Scientist: What surface does this nanobody cover on its target, a C4-type zinc ribbon domain-containing protein from Gemmatimonadota?

Target: MHPQLALLLELQDLRTQYRELETEPRAEEVEEEHFNIDISQAKEDLAEKIADLEEALEPPVRRRYRRVAKSMNRVVAPVINGVCYGCFVSIPTAAARDQDPNEELQSCENCGRFIYILR

Starting binder: QVKLQQSGGGLVQPGGSLRLSCAASESISDVLSIGWYRQAPGNQRELVATIIASVVIIYADSVKGRFTISRDNAKNTVYLQMNNLEPGDTAVYYCNLKEWRVGGKRPQYWGQGTQVTVSS

This is the structural model for those sequences.
């Protein structure tokens, strides 16, 4: 797997965790007085980890990541049987003879997301 | 506050192998990165290999397939196994640890350096 793709997958996981903390319902409203600092701290810790991993991206990859992240919640989409599961459009992917297709960093030609190719 | 104690290194012939070690005074299980840099005389310090977020391994192109980074979290130690050494690998090797950012600050620590010399 391309190291930049591995970083992007980790970034996507952290961004999902951050969004889940923003949408936690009712229980947070009732108990917020007892652990409000803990929830705020968890969100801040995630935001700082996201920023650290963004800086670990190579500059061209980081520029594309920022463009995708502005308009889309998921920055990496799986491709299954030639279909991008970010936009659900069939796309061409490079066929590697003896190589893992994820050894190259690729993007969906339709939606612009980075892609993780599954078999 | 984190101390990095390096060991290993030395003089080796081309084609030889060495293993570098770096022991941290604190846990390395939840850090931004831990890895190895090198600096030859007259050059800038360059990345050799690093482990990011405990899961992503990056190698410099010049060492891919020859060097292997690994770690032992129980011993707070990171290793660099260097195989098929070439004269161009001659440098001072430095262990580096970066903690996750906290309050906009990212603590970074360096080992004392270890000389590796590849000479016929």

Colleague: A helical patch that mixes nonpolar and charged side chains. Every structure and outcome here is computed, with no experiment behind it. Numbering is sequential along each chain, not by an antibody scheme.

Scientist: Does the binder attach better after the replacement Leu32 to Arg?

Colleague: No, it is predicted to attach less well. Leu32, in CDR1, rests against target Asp52. Arginine could in principle pair with that acid, but the variant has no reliable pose, so the cause is unclear. Leucine stays.

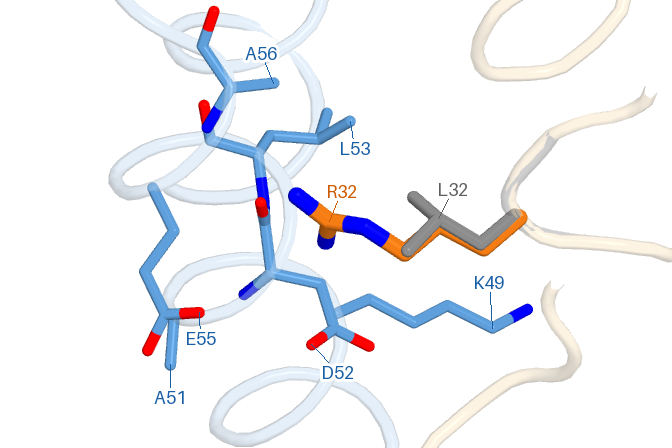
Leu32 to Arg on the earlier pose near target Asp52 and Glu55, with the old side chain gray, the new one orange and target residues blue. Only one of the repeated predictions is pictured each time, with dashes for its possible hydrogen bonds; the description keeps to bonds found in a majority of the models.

Scientist: Would it bind better or worse after Val102 to Lys?

Colleague: Far better, by prediction, and this becomes the working design. Either CDR3 side chain only grazes target Glu48, and binder Gly104 loses its backbone hydrogen bond to that residue. The contacts don't explain the gain, though a positive charge may suit these acidic surroundings.

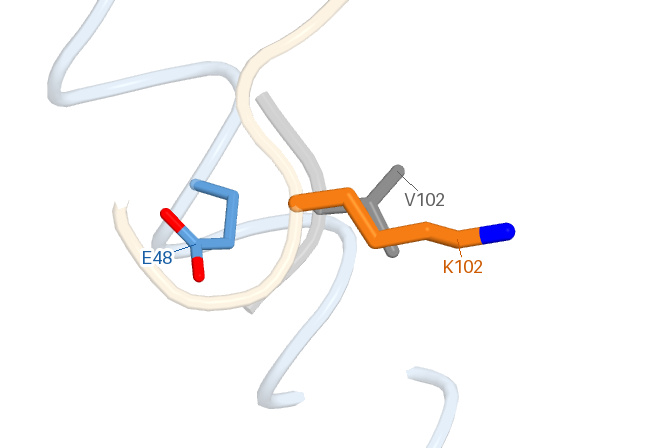
Val102 to Lys beside target Glu48.

Scientist: With Asp30 to Trp and Arg106 to Tyr, would it lose grip?

Colleague: Yes, its predicted grip loosens greatly, so neither is kept. Binder Asp30 forms a salt bridge with target Lys49, and binder Arg106 with target Asp52. Neutral aromatics cannot supply those charges, and the pose becomes uncertain. Either replacement could be responsible.

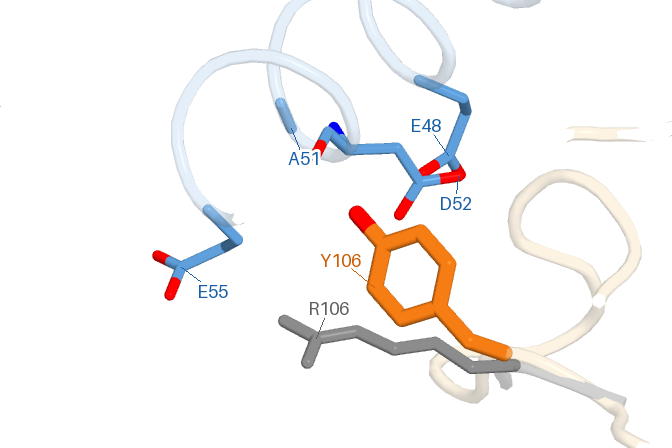
Arg106 to Tyr on the earlier pose, near target Asp52 and Glu55.

Scientist: Would Val56 to Ala hurt how it sticks?

Colleague: No, it is expected to help, and alanine joins the working design. In CDR2, valine lies against target Pro3, Ala6 and Leu7. Alanine keeps Pro3 and Leu7, and may fit a tight space more comfortably.

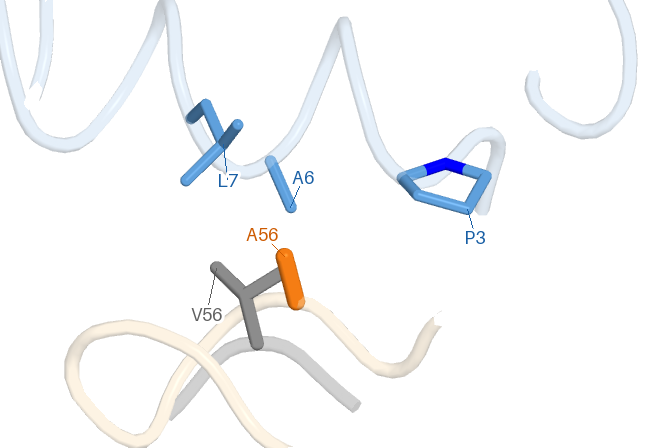
Val56 to Ala with target Pro3, Ala6 and Leu7.

Scientist: Does Gly103 to Ser weaken or strengthen the grip?

Colleague: Neither, the modelled grip is essentially unchanged, so glycine stays. Both residues hydrogen-bond to target Glu48 through their backbone, which probably makes the small added side chain unimportant.

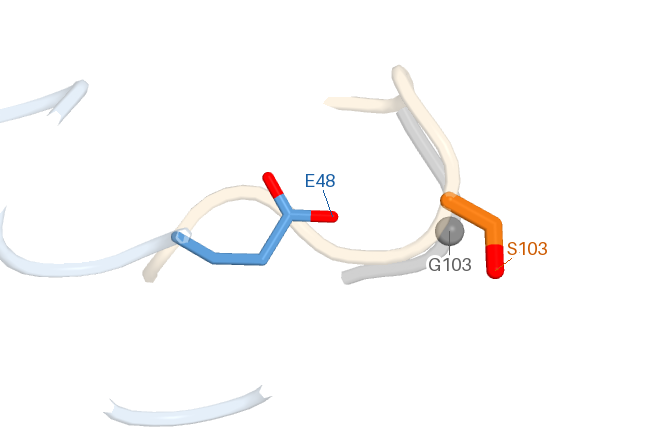
Gly103 to Ser beside target Glu48.

Scientist: Is Val55 to Lys with Trp100 to Asp positive, negative or null for affinity?

Colleague: Strongly negative, by prediction, and both are dropped. Binder Val55 leans on target Glu10, while Trp100 in CDR3 spreads across target Lys49, Asp52 and Leu53. The variant cannot be placed reliably. Trading a broad ring for an acid near Asp52 looks costly, but this step doesn't separate the replacements.

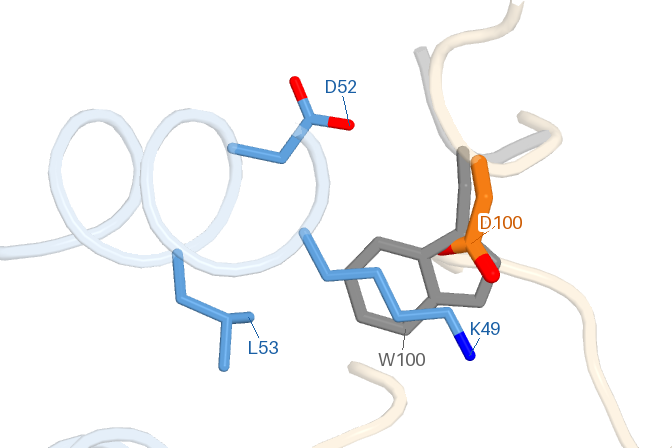
Trp100 to Asp on the earlier pose, with target Lys49, Asp52 and Leu53.

Scientist: Does the binder attach better after Ala56 to Ser?

Colleague: No, it is computed to attach less well, so alanine stays. Instead of resting on target Pro3 and Leu7, serine hydrogen-bonds to target Tyr18 in a different pose. A hydroxyl may be unwelcome on the original nonpolar spot.

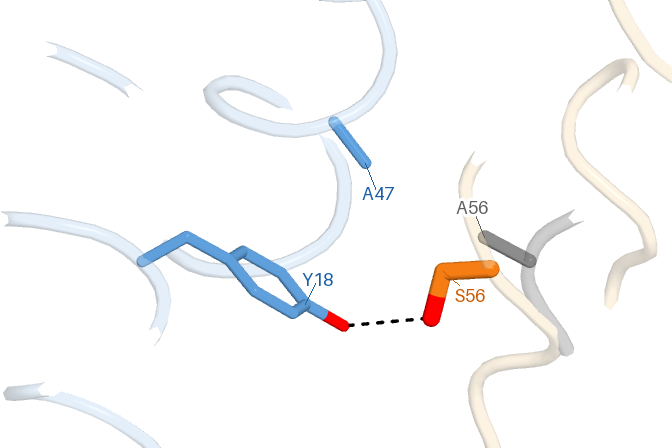
Ala56 to Ser, with the old binder laid onto the new pose near target Tyr18 and Ala47.

Scientist: Better or worse after Ile57 to Tyr and Arg101 to Gln?

Colleague: Predicted binding is better, and both enter the working design. Binder position 57 only brushes target Pro3 either way. Gln101 gives up arginine's salt bridges to target Asp52 and Glu55, but keeps the contact with Glu48 and the backbone hydrogen bond to Asp52. It adds hydrogen bonds to Asp52 and Glu48's backbone, and nestles against Asp52. This step alone can't assign the credit.

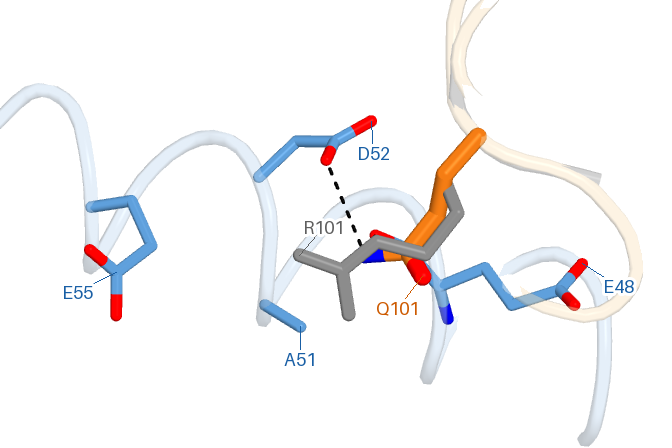
Arg101 to Gln with target Glu48, Asp52 and Glu55.

Scientist: Would a variant with Trp100 to Leu and Gly104 to Arg lose grip?

Colleague: Yes, the modelled grip loosens sharply, and neither is kept. Binder Gly104 only skims target Glu48, whereas Trp100 covers target Lys49, Asp52 and Leu53. No dependable pose emerges. Leucine may cover too little, or arginine may constrain the loop.

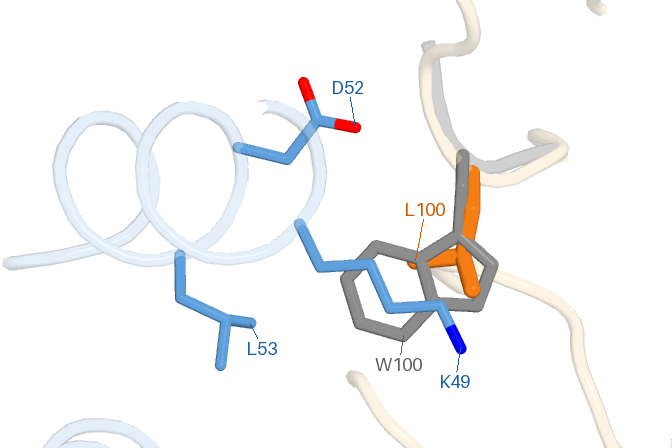
Trp100 to Leu on the earlier pose, with target Lys49, Asp52 and Leu53.

Scientist: Would Tyr57 to Gly hurt?

Colleague: Yes, it's predicted to hurt, so tyrosine stays. Both residues hardly reach target Pro3, but with glycine, binder Val55 loses its contact with target Glu10. Perhaps the extra flexibility unsettles CDR2.

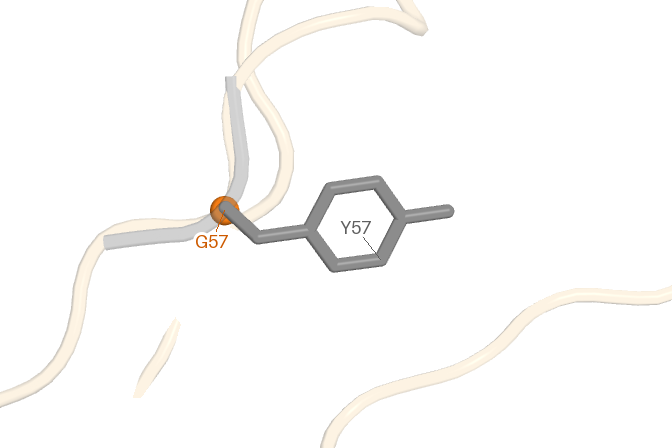
Tyr57 to Gly, with no target residue close enough to draw.

Scientist: Does Trp100 to Asp alone weaken or strengthen the grip?

Colleague: It greatly weakens the predicted grip and is dropped. Without the ring over target Lys49, Asp52 and Leu53, the binder has no clear placement. Lost surface and repulsion from Asp52 are both plausible causes.

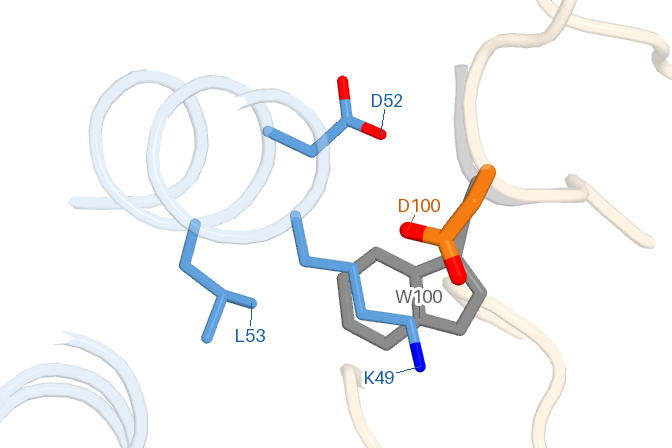
Trp100 to Asp overlaid on the earlier pose beside target Lys49, Asp52 and Leu53.

Scientist: How would you rate Trp100 to Lys for affinity?

Colleague: Strongly negative in the predictions, so tryptophan stays. The pose is again uncertain, although lysine could complement target Asp52. With either charge faring badly, losing the ring's broad contact is the likelier cause.

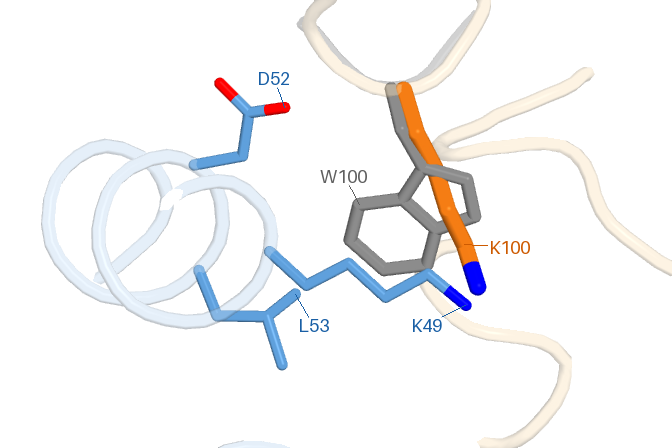
Trp100 to Lys on the earlier pose, with target Lys49, Asp52 and Leu53.

Scientist: Does the binder attach better after Ala56 to Ile?

Colleague: No, it is expected to attach less well, and alanine remains. Isoleucine reaches target Ala6 and Glu10 as well as Pro3 and Leu7. However, binder Ile52 loses target Leu7 and Ala56, and binder Ala53 loses target Leu53. The bulk seems to prop its neighbours away.

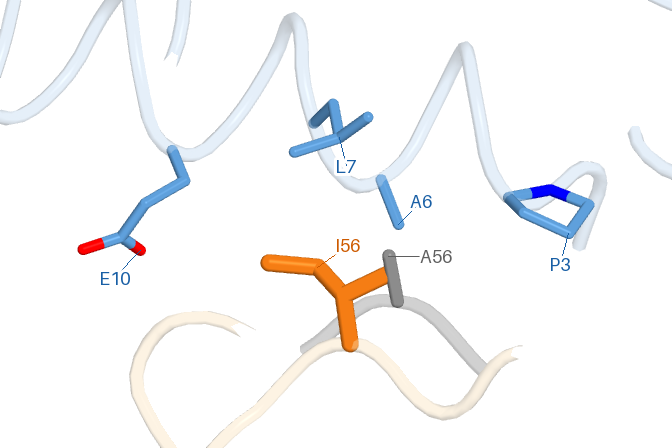
Ala56 to Ile with target Pro3, Ala6, Leu7 and Glu10.

Scientist: Would it bind better or worse after Gln101 to Arg?

Colleague: Neither, predicted binding is similar, and glutamine stays. Arginine regains salt bridges to target Asp52 and Glu55 in place of glutamine's extra hydrogen bonds, apparently an even trade. That points to binder Tyr57 as the source of the earlier joint gain, though its slight contact doesn't explain why.

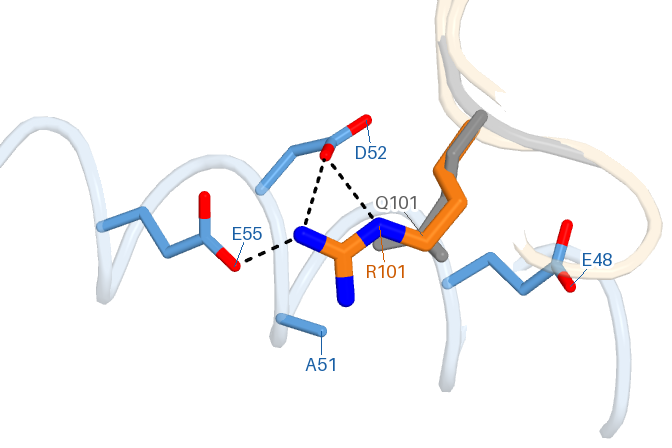
Gln101 to Arg with target Glu48, Asp52 and Glu55.

Scientist: Would it lose grip with Leu32 to Phe?

Colleague: No, the computed grip stays about the same, so leucine remains. Phenylalanine still touches target Asp52 and adds target Leu53 and Ala56, but binder Ile52 loses that same alanine. The changes may cancel.

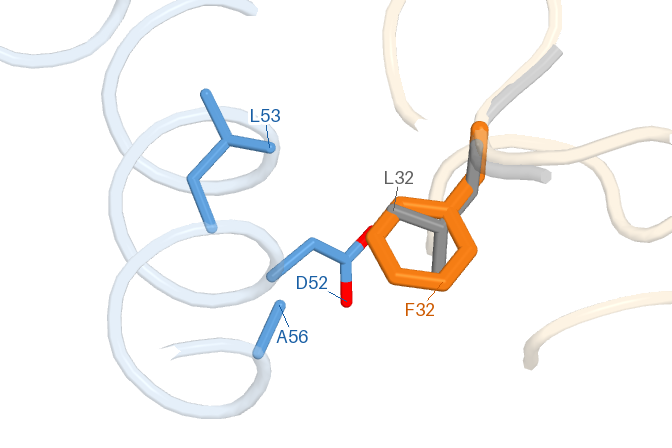
Leu32 to Phe with target Asp52, Leu53 and Ala56.

Scientist: Would Ile52 to Val with Ala56 to Ile hurt the binder?

Colleague: Yes, it's predicted to hurt badly, and neither is kept. Binder Ile52 sits against target Leu7 and Ala56, whereas valine scarcely reaches target Leu7 and Leu53. The pose shifts: binder Ile56 leaves target Pro3 and meets Ala6, Leu7 and Glu10, while binder Val55 loses Ala6 and Glu10. Shortening position 52 may compound crowding at 56.

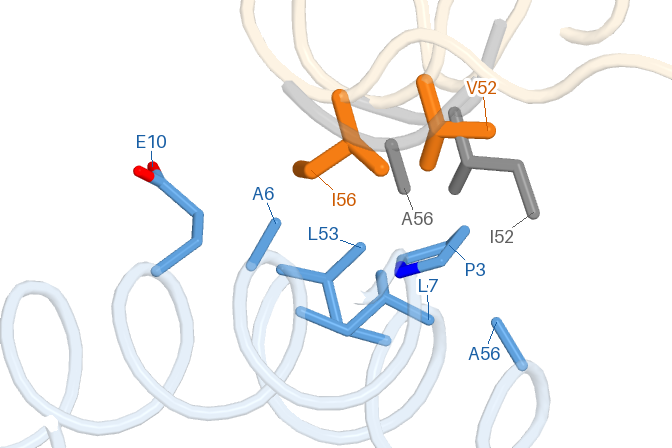
Ala56 to Ile and Ile52 to Val with target Pro3, Ala6, Leu7, Glu10, Leu53 and Ala56.

Scientist: Do Asp30 to Thr and Leu32 to Ile weaken or strengthen the grip?

Colleague: They greatly weaken the predicted grip and are dropped. Threonine lacks the charge to pair with target Lys49, and isoleucine changes the shape facing target Asp52. With both changed and no trustworthy pose, neither can be singled out.

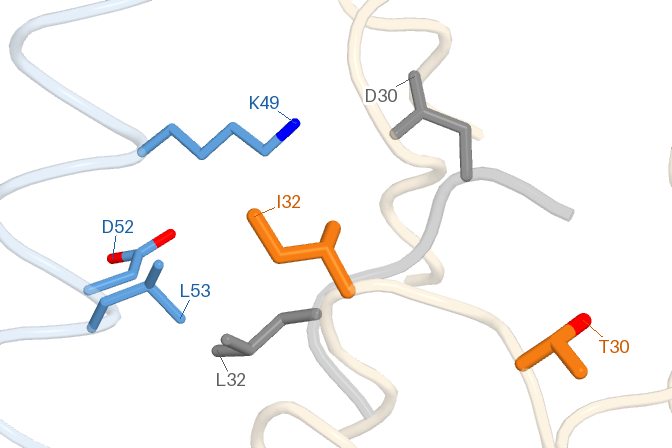
Leu32 to Ile and Asp30 to Thr on the earlier pose, with target Lys49, Asp52 and Leu53.

Scientist: Which design comes out best overall?

Colleague: The one carrying Val56 to Ala, Ile57 to Tyr, Arg101 to Gln and Val102 to Lys. It is predicted to bind far better than the start, with a confidently modelled interface.

Final binder: QVKLQQSGGGLVQPGGSLRLSCAASESISDVLSIGWYRQAPGNQRELVATIIASVAYIYADSVKGRFTISRDNAKNTVYLQMNNLEPGDTAVYYCNLKEWQKGGKRPQYWGQGTQVTVSS

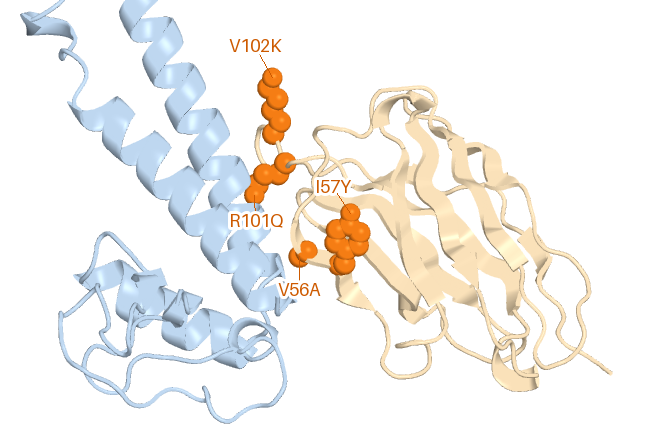
The final complex, with the target pale blue, the binder pale orange and side chains that differ from the start as orange spheres.

Scientist: So what does this target want from a binder?

Colleague: In CDR3, the predictions favor tryptophan at 100, lying across target Lys49, Asp52 and Leu53. The acidic patch around target Glu48 and Asp52 suits glutamine or arginine at binder position 101 and lysine at 102, alongside a backbone hydrogen bond from 103 and a salt bridge from Arg106.

In CDR2, they favor a close nonpolar fit around target Pro3, Ala6 and Leu7, made by binder Ile52, Val55, Ile58 and a small alanine at 56, with tyrosine at 57. In CDR1, Asp30 pairs with target Lys49, and position 32 accepts leucine or phenylalanine.

They disfavor a charged residue at binder position 100, arginine at 32, glycine at 57, and bulk or a hydroxyl at 56. Removing the charges at 30 or 106, or shortening Ile52, also looks risky, though that evidence comes only from paired replacements.